Side-chain replacements in an antibody Fv modelled against a Runella protein

The target was the viral A-type inclusion protein from Runella, possibly a single domain of it: MKIKLIVVCCVALVSSCGQDKAAVENAEKEVFAIHDEIMPQMSQLMEYKNGLSIEITKLDSLLKIKSNDSLQKRKDEALAISTTLQEADKGMMDWMHDYRGDSLKALGSEEAIKAMSAEKTKINTVREKMREGMDKAKTFLGK

The starting Fv, numbered sequentially along each chain (H: for heavy, L: for light): VH: EVQLVESGGGLVQPGGSLRLSCAASGYDLYVFALHWVRQAPGKGLEWVGYNLAFRRKTNYNEKFKGRFTISSDKSKNTAYLQMNSLRAEDTAVYYCSRSEYYGQLAYWGQGTLVTVSS VL: DIQMTQSPSSLSASVGDRVTITCRASQAISNYLAWYQQKPGKAPKLLIYSASKLQTGVPSRFSGSGSGTDFTLTISSLQPEDFATYYCQESKGYPFTFGQGTKVEIK

Backbone model:
């Protein structure tokens, strides 16, 4: 019984395994497409973080001289944007550090595709956080 | 602070083997491409290849494929260049370098000299 | 493989001069072009990436321009510390290739 099932599965699955392997590889390609889109933007993200840090330092100096509600609001906004950018940076580094493509591809084909879809969702969340922070930083710094 | 330190260079006979190390600090080598670049005395720069451990990807200049192997050890935060079947024309300073997001080589070690001579 | 051709191979200039070094790719590389400075006995130092973006900590007298196949590094006012060899490098494809270098000597 096991031998007959194994032989039938191998013959039918050899062709199906080839197609399933390609589907898993294509799903991983979609994950990396998001990573490869946002990775080049990390230089600009770091430039915005630096610009926000400079502005916060300037605002701190002014606020030590005299209390000002408008300047405090601007500082609070700069801190919030800086936090968003830091979360995007950390999210990218953590995702790359945690990604185990070989382990995910060693699952059965259905499980591997589901796992790749979950990884795609994770990296897309990083992309969304980056876009949000970058857009806000650009407007805030007048760039 | 990102730092890269090469070691393992020296004098070796033709046909010999040598393993170079690149110890990385200030960042996780696992998530960035680590390149090897060489420079023969009085000559220009020549790309050897890279390893990107998180994607399990290694790429070689075809000129060296089969003789040179690039690898890394995550636990030691160290990359390696294994050189086999060495020839006199492999005499060079060997640098390791981390590329950034556009393929620019932003961080370099000091280099280690390999001399292949009888 | 992409060939990178630098011009000139060497030049002599005085402090304060405007220096221009060119790099031509054998095929289009978009803006995947970097410039490096190398002093004797030292590793290369990145100056410019993405053809025109200044690396952090590099003096503003350095600038890069170009796209496609023709690229230029300009030093607007040469300083004594700019005496070095300069290399371009493409990162469009593998293998990464470098120009042969341009040696800048101070008169």
């Amino acid at each position: 019984m096991k031998i007959k099932l194994i032989v039938v599965c191998c013959v039918a699955l050899v062709s199906s395994c080839g197609q399933d392997k390609a589907a898993v590889e294509n799903a991983e390609k979609e994950v990396f497409a998001i990573h490869d889109e946002i990775m080049p933007q990390m230089s600009q993200l770091m430039e915005y973080k630096n610009g926000l840090s400079i502005e916060i330092t300037k605002l701190d100096s002014l606020l030590k001289i005299k209390s000002n509600d408008s300047l405090q609001k601007r500082k609070d906004e700069a801190l919030a944007i800086s936090t968003t950018l830091q979360e995007a940076d950390k999210g990218m580094m953590d995702w790359m550090h945690d990604y185990r493509g070989d382990s995910l591809k060693a699952l059965g084909s259905e499980e591997a595709i589901k796992a790749m879809s979950a990884e795609k969702t994770k990296i897309n969340t990083v992309r969304e956080k980056m876009r949000e922070g970058m857009d806000k930083a650009k407007t805030f710094l007048g760039k | 602070e990102v730092q890269l330190v090469e070691s393992g260079g020296g004098l070796v006979q033709p046909g010999g083997s040598l393993r170079l190390s690149c110890a990385a600090s200030g960042y996780d080598l696992y998530v960035f491409a680590l390149h090897w670049v060489r420079q023969a005395p009085g000559k220009g720069l020549e790309w050897v290849g890279y390893n990107l451990a998180f994607r399990r990807k290694t790429n070689y200049n075809e000129k060296f494929k089969g003789r040179f192997t690039i690898s890394s050890d995550k636990s030691k935060n160290t990359a390696y260049l294994q050189m086999n079947s060495l020839r006199a024309e492999d005499t060079a300073v060997y640098y390791c370098s981390r590329s950034e997001y556009y393929g620019q080589l932003a961080y370099w070690g000091q280099g280690t000299l390999v001399t292949v001579s009888s | 493989d992409i060939q990178m051709t630098q011009s000139p191979s060497s030049l002599s200039a005085s402090v304060g001069d405007r220096v221009t070094i060119t790099c031509r790719a054998s095929q289009a590389i978009s803006n995947y072009l970097a410039w490096y400075q190398q002093k004797p006995g030292k590793a290369p130092k990145l100056l410019i990436y993405s053809a025109s973006k200044l690396q952090t900590g590099v003096p503003s007298r350095f600038s890069g321009s170009g796209s496609g196949t023709d690229f230029t590094l300009t030093i607007s006012s040469l300083q004594p510390e700019d005496f070095a060899t300069y290399y371009c490098q493409e990162s469009k494809g593998y293998p990464f290739t470098f120009g042969q270098g341009t040696k800048v000597e101070i008169k």

All structures were predicted, and the effect of each replacement was inferred from the modelled interface rather than measured.

The first mutant changed H:Arg55 to His in CDR-H2. The arginine had lain against target Phe32 and formed a salt bridge with target Asp36. This mutant ranked worse than the starting design, and it could not be placed on the target with confidence. Histidine is shorter than arginine and mostly uncharged at neutral pH, so it probably could not maintain the ion pair with the aspartate. The starting design remained the running best.

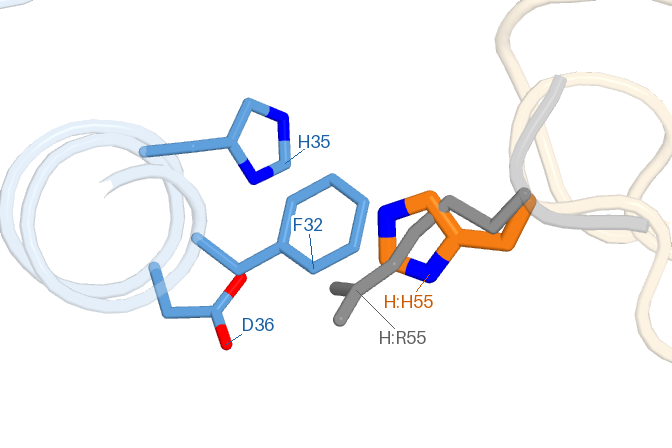
H:Arg55 to His, laid onto the earlier design's pose near target Phe32, His35 and Asp36, with the old side chain in gray, the new one in orange and the target's residues in blue. In every panel, a dashed line is a polar contact in that particular model; the text goes by what most predictions agree on, which may be fewer bonds.

In CDR-H3, H:Tyr102 rested on target Pro40 and donated a hydrogen bond to its backbone. With H:Tyr102 to Trp, predicted binding was essentially unchanged. The indole gave up both interactions and only grazed target Ser43. That this cost so little suggested that the tyrosine's hold on the proline had been worth little overall. The tryptophan was not kept.

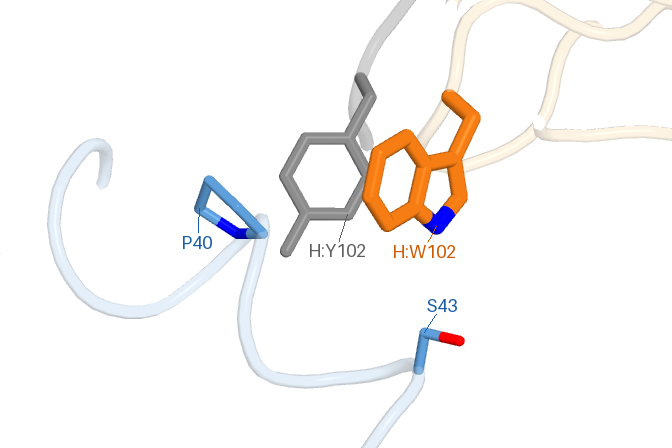
H:Tyr102 to Trp, with target Pro40 and Ser43.

The same position was then given an acidic side chain, H:Tyr102 to Glu, again in place of the ring and hydroxyl that had met target Pro40. The mutant scored above the starting design and became the running best. The glutamate made only glancing contact with target Pro40 and Ser43, so the contacts did not explain the gain. A flexible, well-hydrated side chain may have been easier to accommodate beside this stretch of helix than a bulky ring.

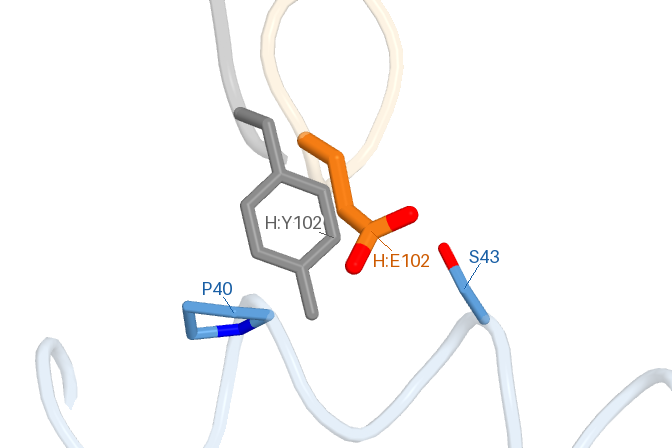
H:Tyr102 to Glu, with target Pro40 and Ser43.

Next came H:Phe54 to Asn, in CDR-H2, where the phenyl ring of the running best packed against target His35 and Met96. Predicted binding was greatly reduced, and no reliable pose emerged. The ring had bridged two helical segments that are far apart in the target's sequence. A small polar amide offers much less surface to an imidazole and a methionine, and it is more costly to strip of water, which was the likely reason for the loss. The phenylalanine stayed.

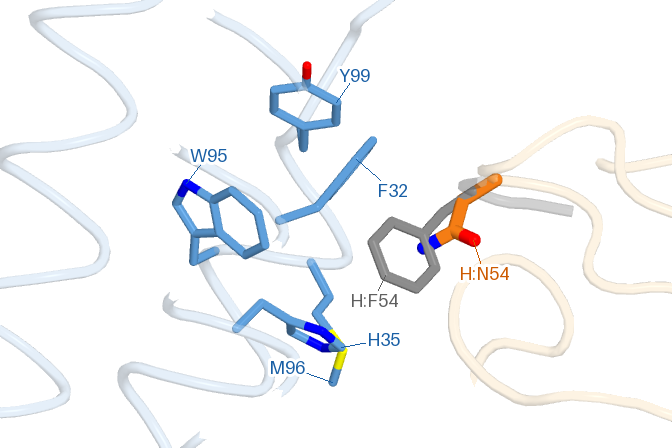
H:Phe54 to Asn, laid onto the earlier design's pose among target Phe32, His35, Trp95, Met96 and Tyr99.

H:Arg56 to Tyr altered a CDR-H2 residue that had packed on target Asp102 and formed a salt bridge with it. The replacement was expected to enhance affinity, and it was carried forward. The tyrosine lay along target Arg100, Gly101 and Asp102, while the framework residue H:Lys74 now sat close to the like charge of target Arg100. The old salt bridge was evidently dispensable. The broader contact may have helped, but so may the removal of a positive charge from the neighbourhood of the target's arginine.

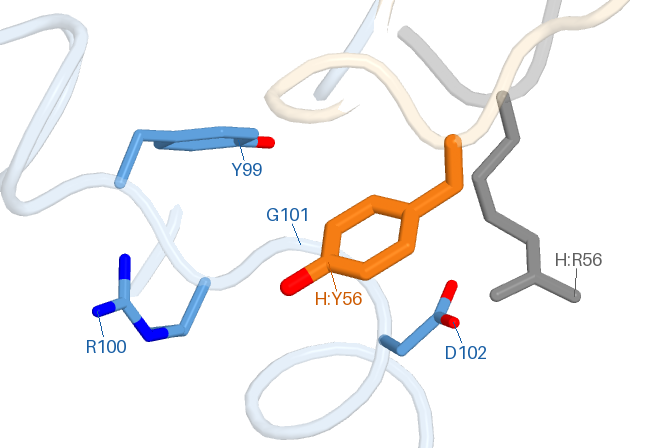
H:Arg56 to Tyr, with target Tyr99, Arg100, Gly101 and Asp102.

On this new background, H:Arg55 to Gly removed the side chain that had paired with target Asp36 and leaned on target Phe32. It ranked far worse than the running best and was discarded. The Fv adopted a different pose, in which the glycine had no persistent contact with the target. Together with the histidine result, this suggested that H:Arg55 helped fix the orientation of the whole Fv, although glycine may also have loosened the loop. Two adjacent arginines, each in a salt bridge, had thus responded very differently to replacement.

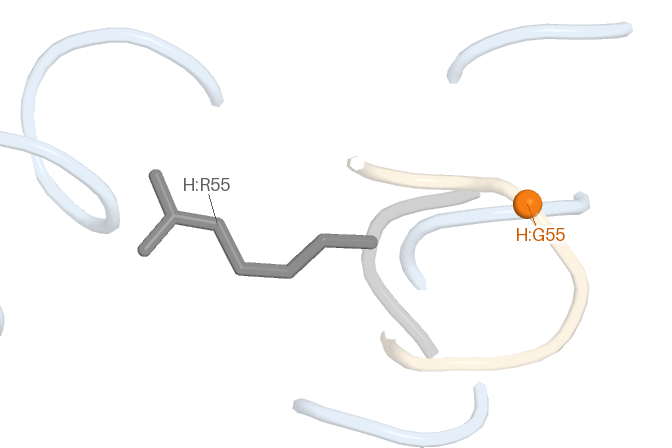
H:Arg55 to Gly, with the old binder laid onto the new pose and no target residue near enough to be drawn.

H:Ala33 to Ser added a hydroxyl to a CDR-H1 residue that had no steady contact with the target. The mutant scored below the running best. The serine did not engage the target either, but H:Phe54 lost its packing on target Tyr99, and H:Tyr56 lost its packing on target Arg100. The effect was presumably indirect, with a slightly larger and more polar group disturbing the way CDR-H2 was presented. Alanine was retained.

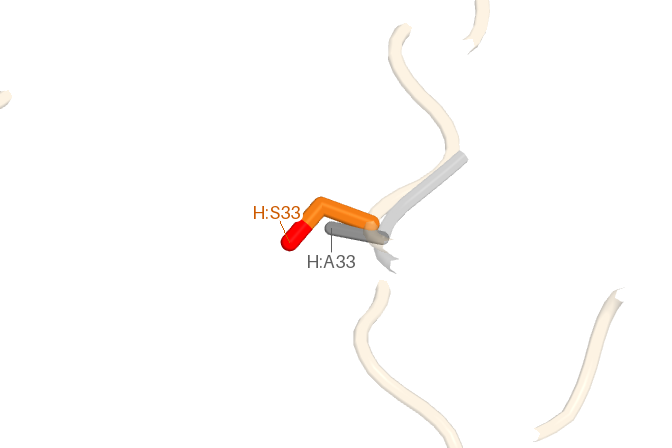
H:Ala33 to Ser, with no target residue near enough to be drawn.

The next mutant combined H:Val31 to Ile, H:Tyr56 to Gly and H:Glu102 to Asp. In the running best the valine packed on target Met96 and His97, the tyrosine covered target Arg100 through Asp102, and the glutamate lay against target Ser43. Together the replacements were expected to reduce affinity, and none was kept. The isoleucine had the same partners as the valine, the glycine made no lasting contact, and the shorter aspartate merely brushed target Pro40. Crowding at H:31, lost packing at H:56 and lost reach at H:102 were all possible causes, and this mutant could not separate them.

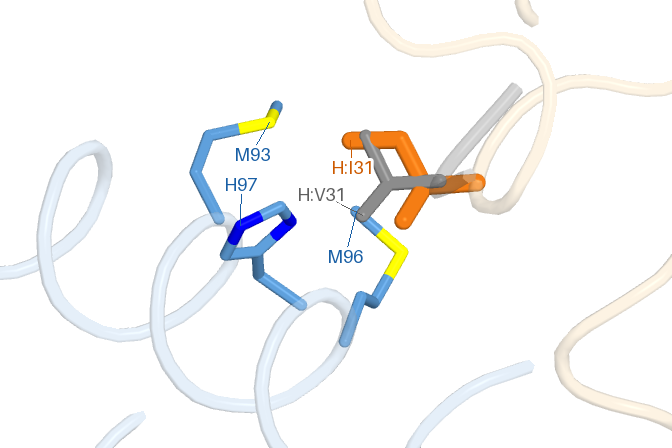
H:Val31 to Ile, with target Met93, Met96 and His97.

H:Tyr30, in CDR-H1, packed against target His97 and made hydrogen bonds to target Arg100 and to the backbone of target Tyr99. The mutant carrying H:Tyr30 to Ser ranked about level with the running best, which stayed in place. The serine had no steady contact, and H:Lys74 also lost its hydrogen bond to target His97, while H:Asp28 gained packing on that histidine. The aspartate may have compensated in part, and hydrogen bonds to a loop often yield little because water can satisfy the same groups. A well-connected residue had turned out to be replaceable in the model.

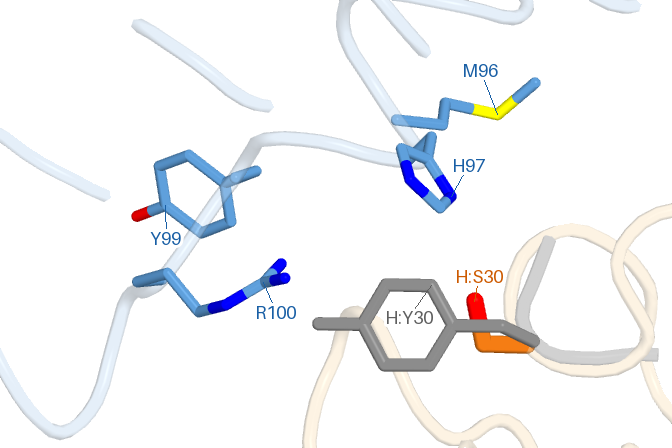
H:Tyr30 to Ser, with target Met96, His97, Tyr99 and Arg100.

Further along CDR-H1, H:Phe32 to Met exchanged a ring that packed on target Met93 for a flexible hydrophobic chain. Predicted binding was reduced, so the phenylalanine was kept. The methionine did not hold any contact with the target. Hydrophobicity alone was apparently not enough here, and a flat, rigid ring, which pairs well with methionine sulfur, probably suited the site better.

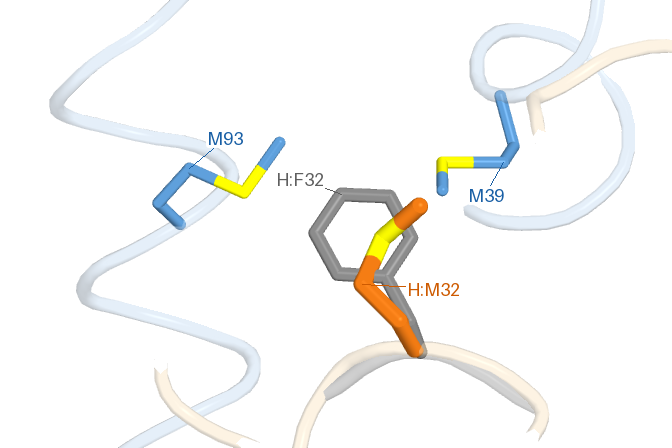
H:Phe32 to Met, with target Met39 and Met93.

H:Tyr101 to Thr shortened a CDR-H3 side chain that had sat among target Met39, Met42, Met46 and Met93. This mutant scored far below the running best and was dropped. The threonine still touched target Met39 and picked up target Pro40, but it no longer reached the other methionines. Their pliable side chains can mould around an aromatic ring, and the short, branched threonine most likely left much of that hydrophobic surface uncovered.

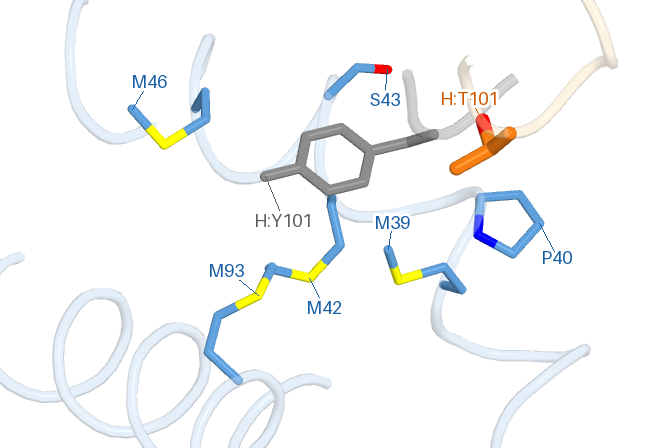
H:Tyr101 to Thr, with target Met39, Pro40, Met42, Ser43, Met46 and Met93.

Another combination brought together H:Tyr56 to Gly, H:Lys57 to Glu and H:Ser99 to Thr. Only the tyrosine had been in steady contact with the target, along Arg100, Gly101 and Asp102. Predicted binding was improved, and the mutant became the running best with all three replacements. None of the new residues made a persistent contact. Elsewhere, H:Phe32 gained packing on target Met39, and H:Tyr101 lost its contact with target Met93. A small adjustment of the loops or the less positive charge of CDR-H2 could have been responsible, but no single replacement could be credited. Glycine at H:56 had now appeared in both a worse and a better mutant, so the tyrosine's packing was not a requirement.

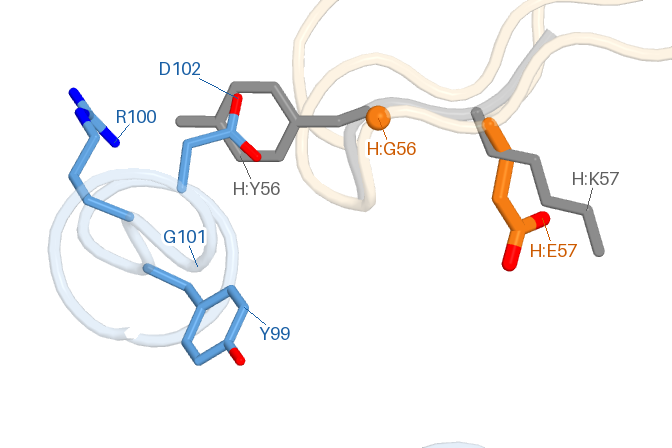
H:Tyr56 to Gly and H:Lys57 to Glu, with target Tyr99, Arg100, Gly101 and Asp102.

By this stage H:Glu102 packed on target Pro40 and Ser43 and was hydrogen bonded to the serine. H:Glu102 to Asn ranked worse, and the glutamate stayed. The asparagine also bonded to target Ser43 and added a hydrogen bond to the backbone of target Pro40, but it lacked the glutamate's packing. Hydrogen bonding alone therefore did not account for the preference. The glutamate's extra length, its charge or both may have mattered.

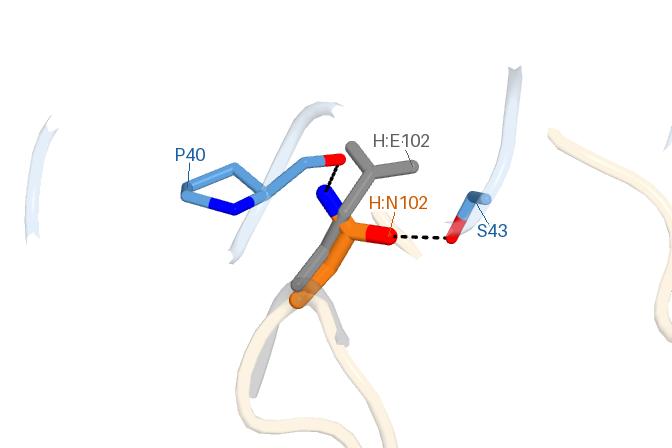
H:Glu102 to Asn, with target Pro40 and Ser43.

H:Tyr101 to Arg put a long, charged side chain where the ring lay against target Met39, Met42 and Met46. The replacement was expected to reduce affinity and was not adopted. The arginine kept contact with target Met39 and Met42 and formed a salt bridge with target Asp89, but it lost target Met46. At the same time H:Asp28 gained packing on target His97, and H:Lys74 lost its hydrogen bond there. The new ion pair apparently did not repay the loss of an aromatic face among the methionines. Arginine's long aliphatic stem may explain why the setback was smaller than with threonine, although the backgrounds differed.

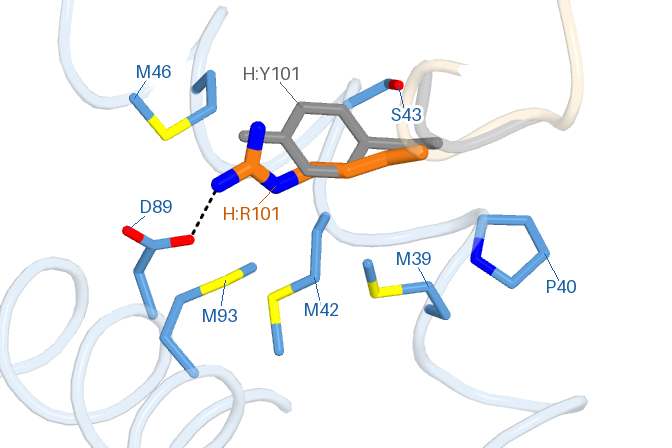
H:Tyr101 to Arg, with target Met39, Pro40, Met42, Ser43, Met46, Asp89 and Met93.

H:Arg55 was still packed on target Phe32 and paired with target Asp36 when the replacement H:Arg55 to Pro was made. Predicted binding was sharply reduced, with no trustworthy placement of the Fv, and the running best stood. Proline may have distorted CDR-H2, but the simplest explanation was the one it shared with histidine and glycine: none of them offered a long, positively charged side chain to the aspartate.

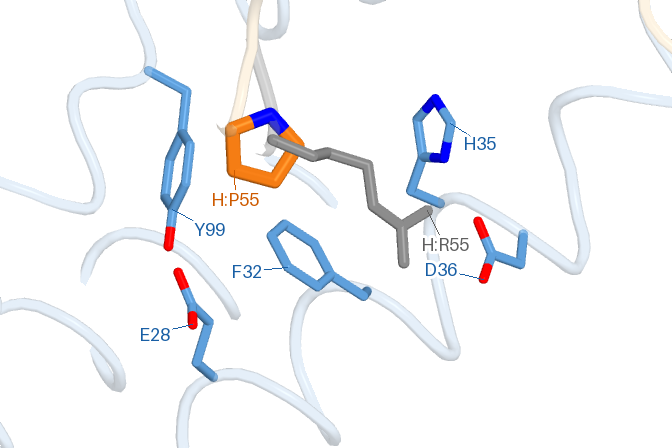
H:Arg55 to Pro, laid onto the earlier design's pose near target Glu28, Phe32, His35, Asp36 and Tyr99.

H:Phe54 to Ile, H:Arg55 to Ser and H:Tyr101 to Trp were then made together. The phenylalanine had been packed against target His35, Trp95, Met96 and Tyr99, the arginine against target Phe32 and Asp36, and the tyrosine against target Met39, Met42 and Met46. The mutant ranked far worse and was set aside. Its pose was too uncertain for contacts to be read. Losing the arginine could have been sufficient, given the earlier results at H:55, so little could be concluded about isoleucine or tryptophan individually.

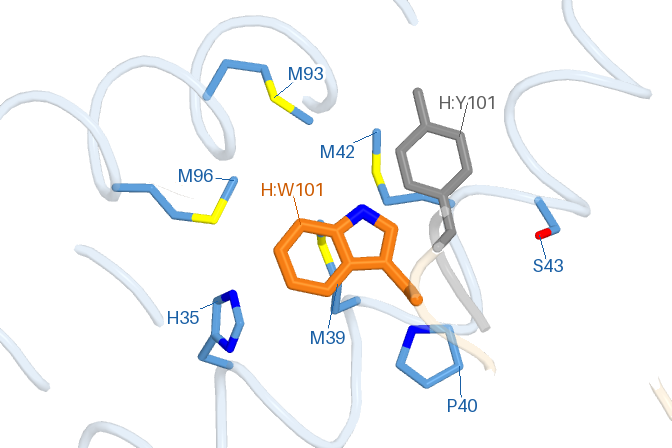
H:Tyr101 to Trp, laid onto the earlier design's pose among target His35, Met39, Pro40, Met42, Ser43, Met93 and Met96.

H:Glu102 to Tyr restored the starting residue in place of the glutamate that packed on target Pro40 and Ser43 and bonded to the serine. It scored far below the running best, and no dependable pose was found. The direction agreed with the earlier preference for glutamate, but the size was notable, since the starting design had docked with tyrosine here. The intervening replacements may have made the interface more reliant on the glutamate, though without a pose this remained conjecture.

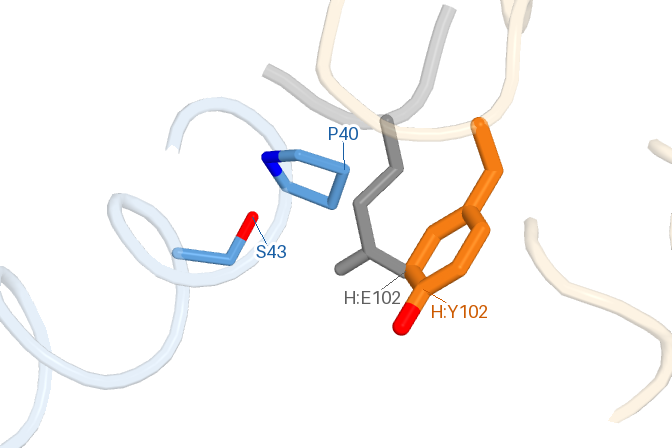
H:Glu102 to Tyr, laid onto the earlier design's pose beside target Pro40 and Ser43.

The overall best design carried H:Arg56 to Gly (by way of Tyr), H:Lys57 to Glu, H:Ser99 to Thr and H:Tyr102 to Glu. It ranked far better than the start, and its interface, formed by the heavy chain, was predicted with confidence.

Its sequence was: VH: EVQLVESGGGLVQPGGSLRLSCAASGYDLYVFALHWVRQAPGKGLEWVGYNLAFRGETNYNEKFKGRFTISSDKSKNTAYLQMNSLRAEDTAVYYCSRTEYEGQLAYWGQGTLVTVSS VL: DIQMTQSPSSLSASVGDRVTITCRASQAISNYLAWYQQKPGKAPKLLIYSASKLQTGVPSRFSGSGSGTDFTLTISSLQPEDFATYYCQESKGYPFTFGQGTKVEIK

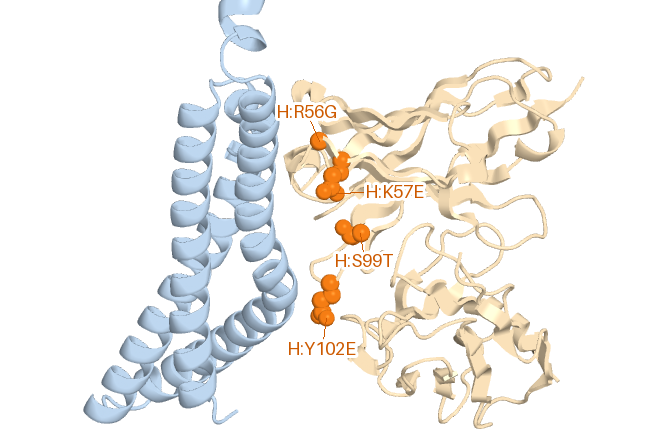
The whole final complex, with the target in pale blue, the binder in pale orange and the side chains that differ from the start as orange spheres.

For this target, the predictions favored aromatic rings on a methionine-rich helical surface, flanked by well-placed charged residues. H:Phe54 lay against target His35, Trp95, Met96 and Tyr99, H:Tyr101 against target Met39, Met42 and Met46, and H:Phe32 against target Met39 and Met93. On one side, H:55 needed the length and charge of arginine for target Phe32 and Asp36. On the other, H:102 did best with glutamate at target Pro40 and Ser43, where asparagine and the large aromatics served less well. Contacts with the target loop from Tyr99 to Asp102 were more negotiable, since H:Tyr30 and the side chain at H:56 could each be given up. The predictions argued against replacing H:Arg55, exchanging the three central rings for small, flexible or charged side chains, and adding a hydroxyl at H:33. They also gave no reason to trade good packing for an extra hydrogen bond or salt bridge.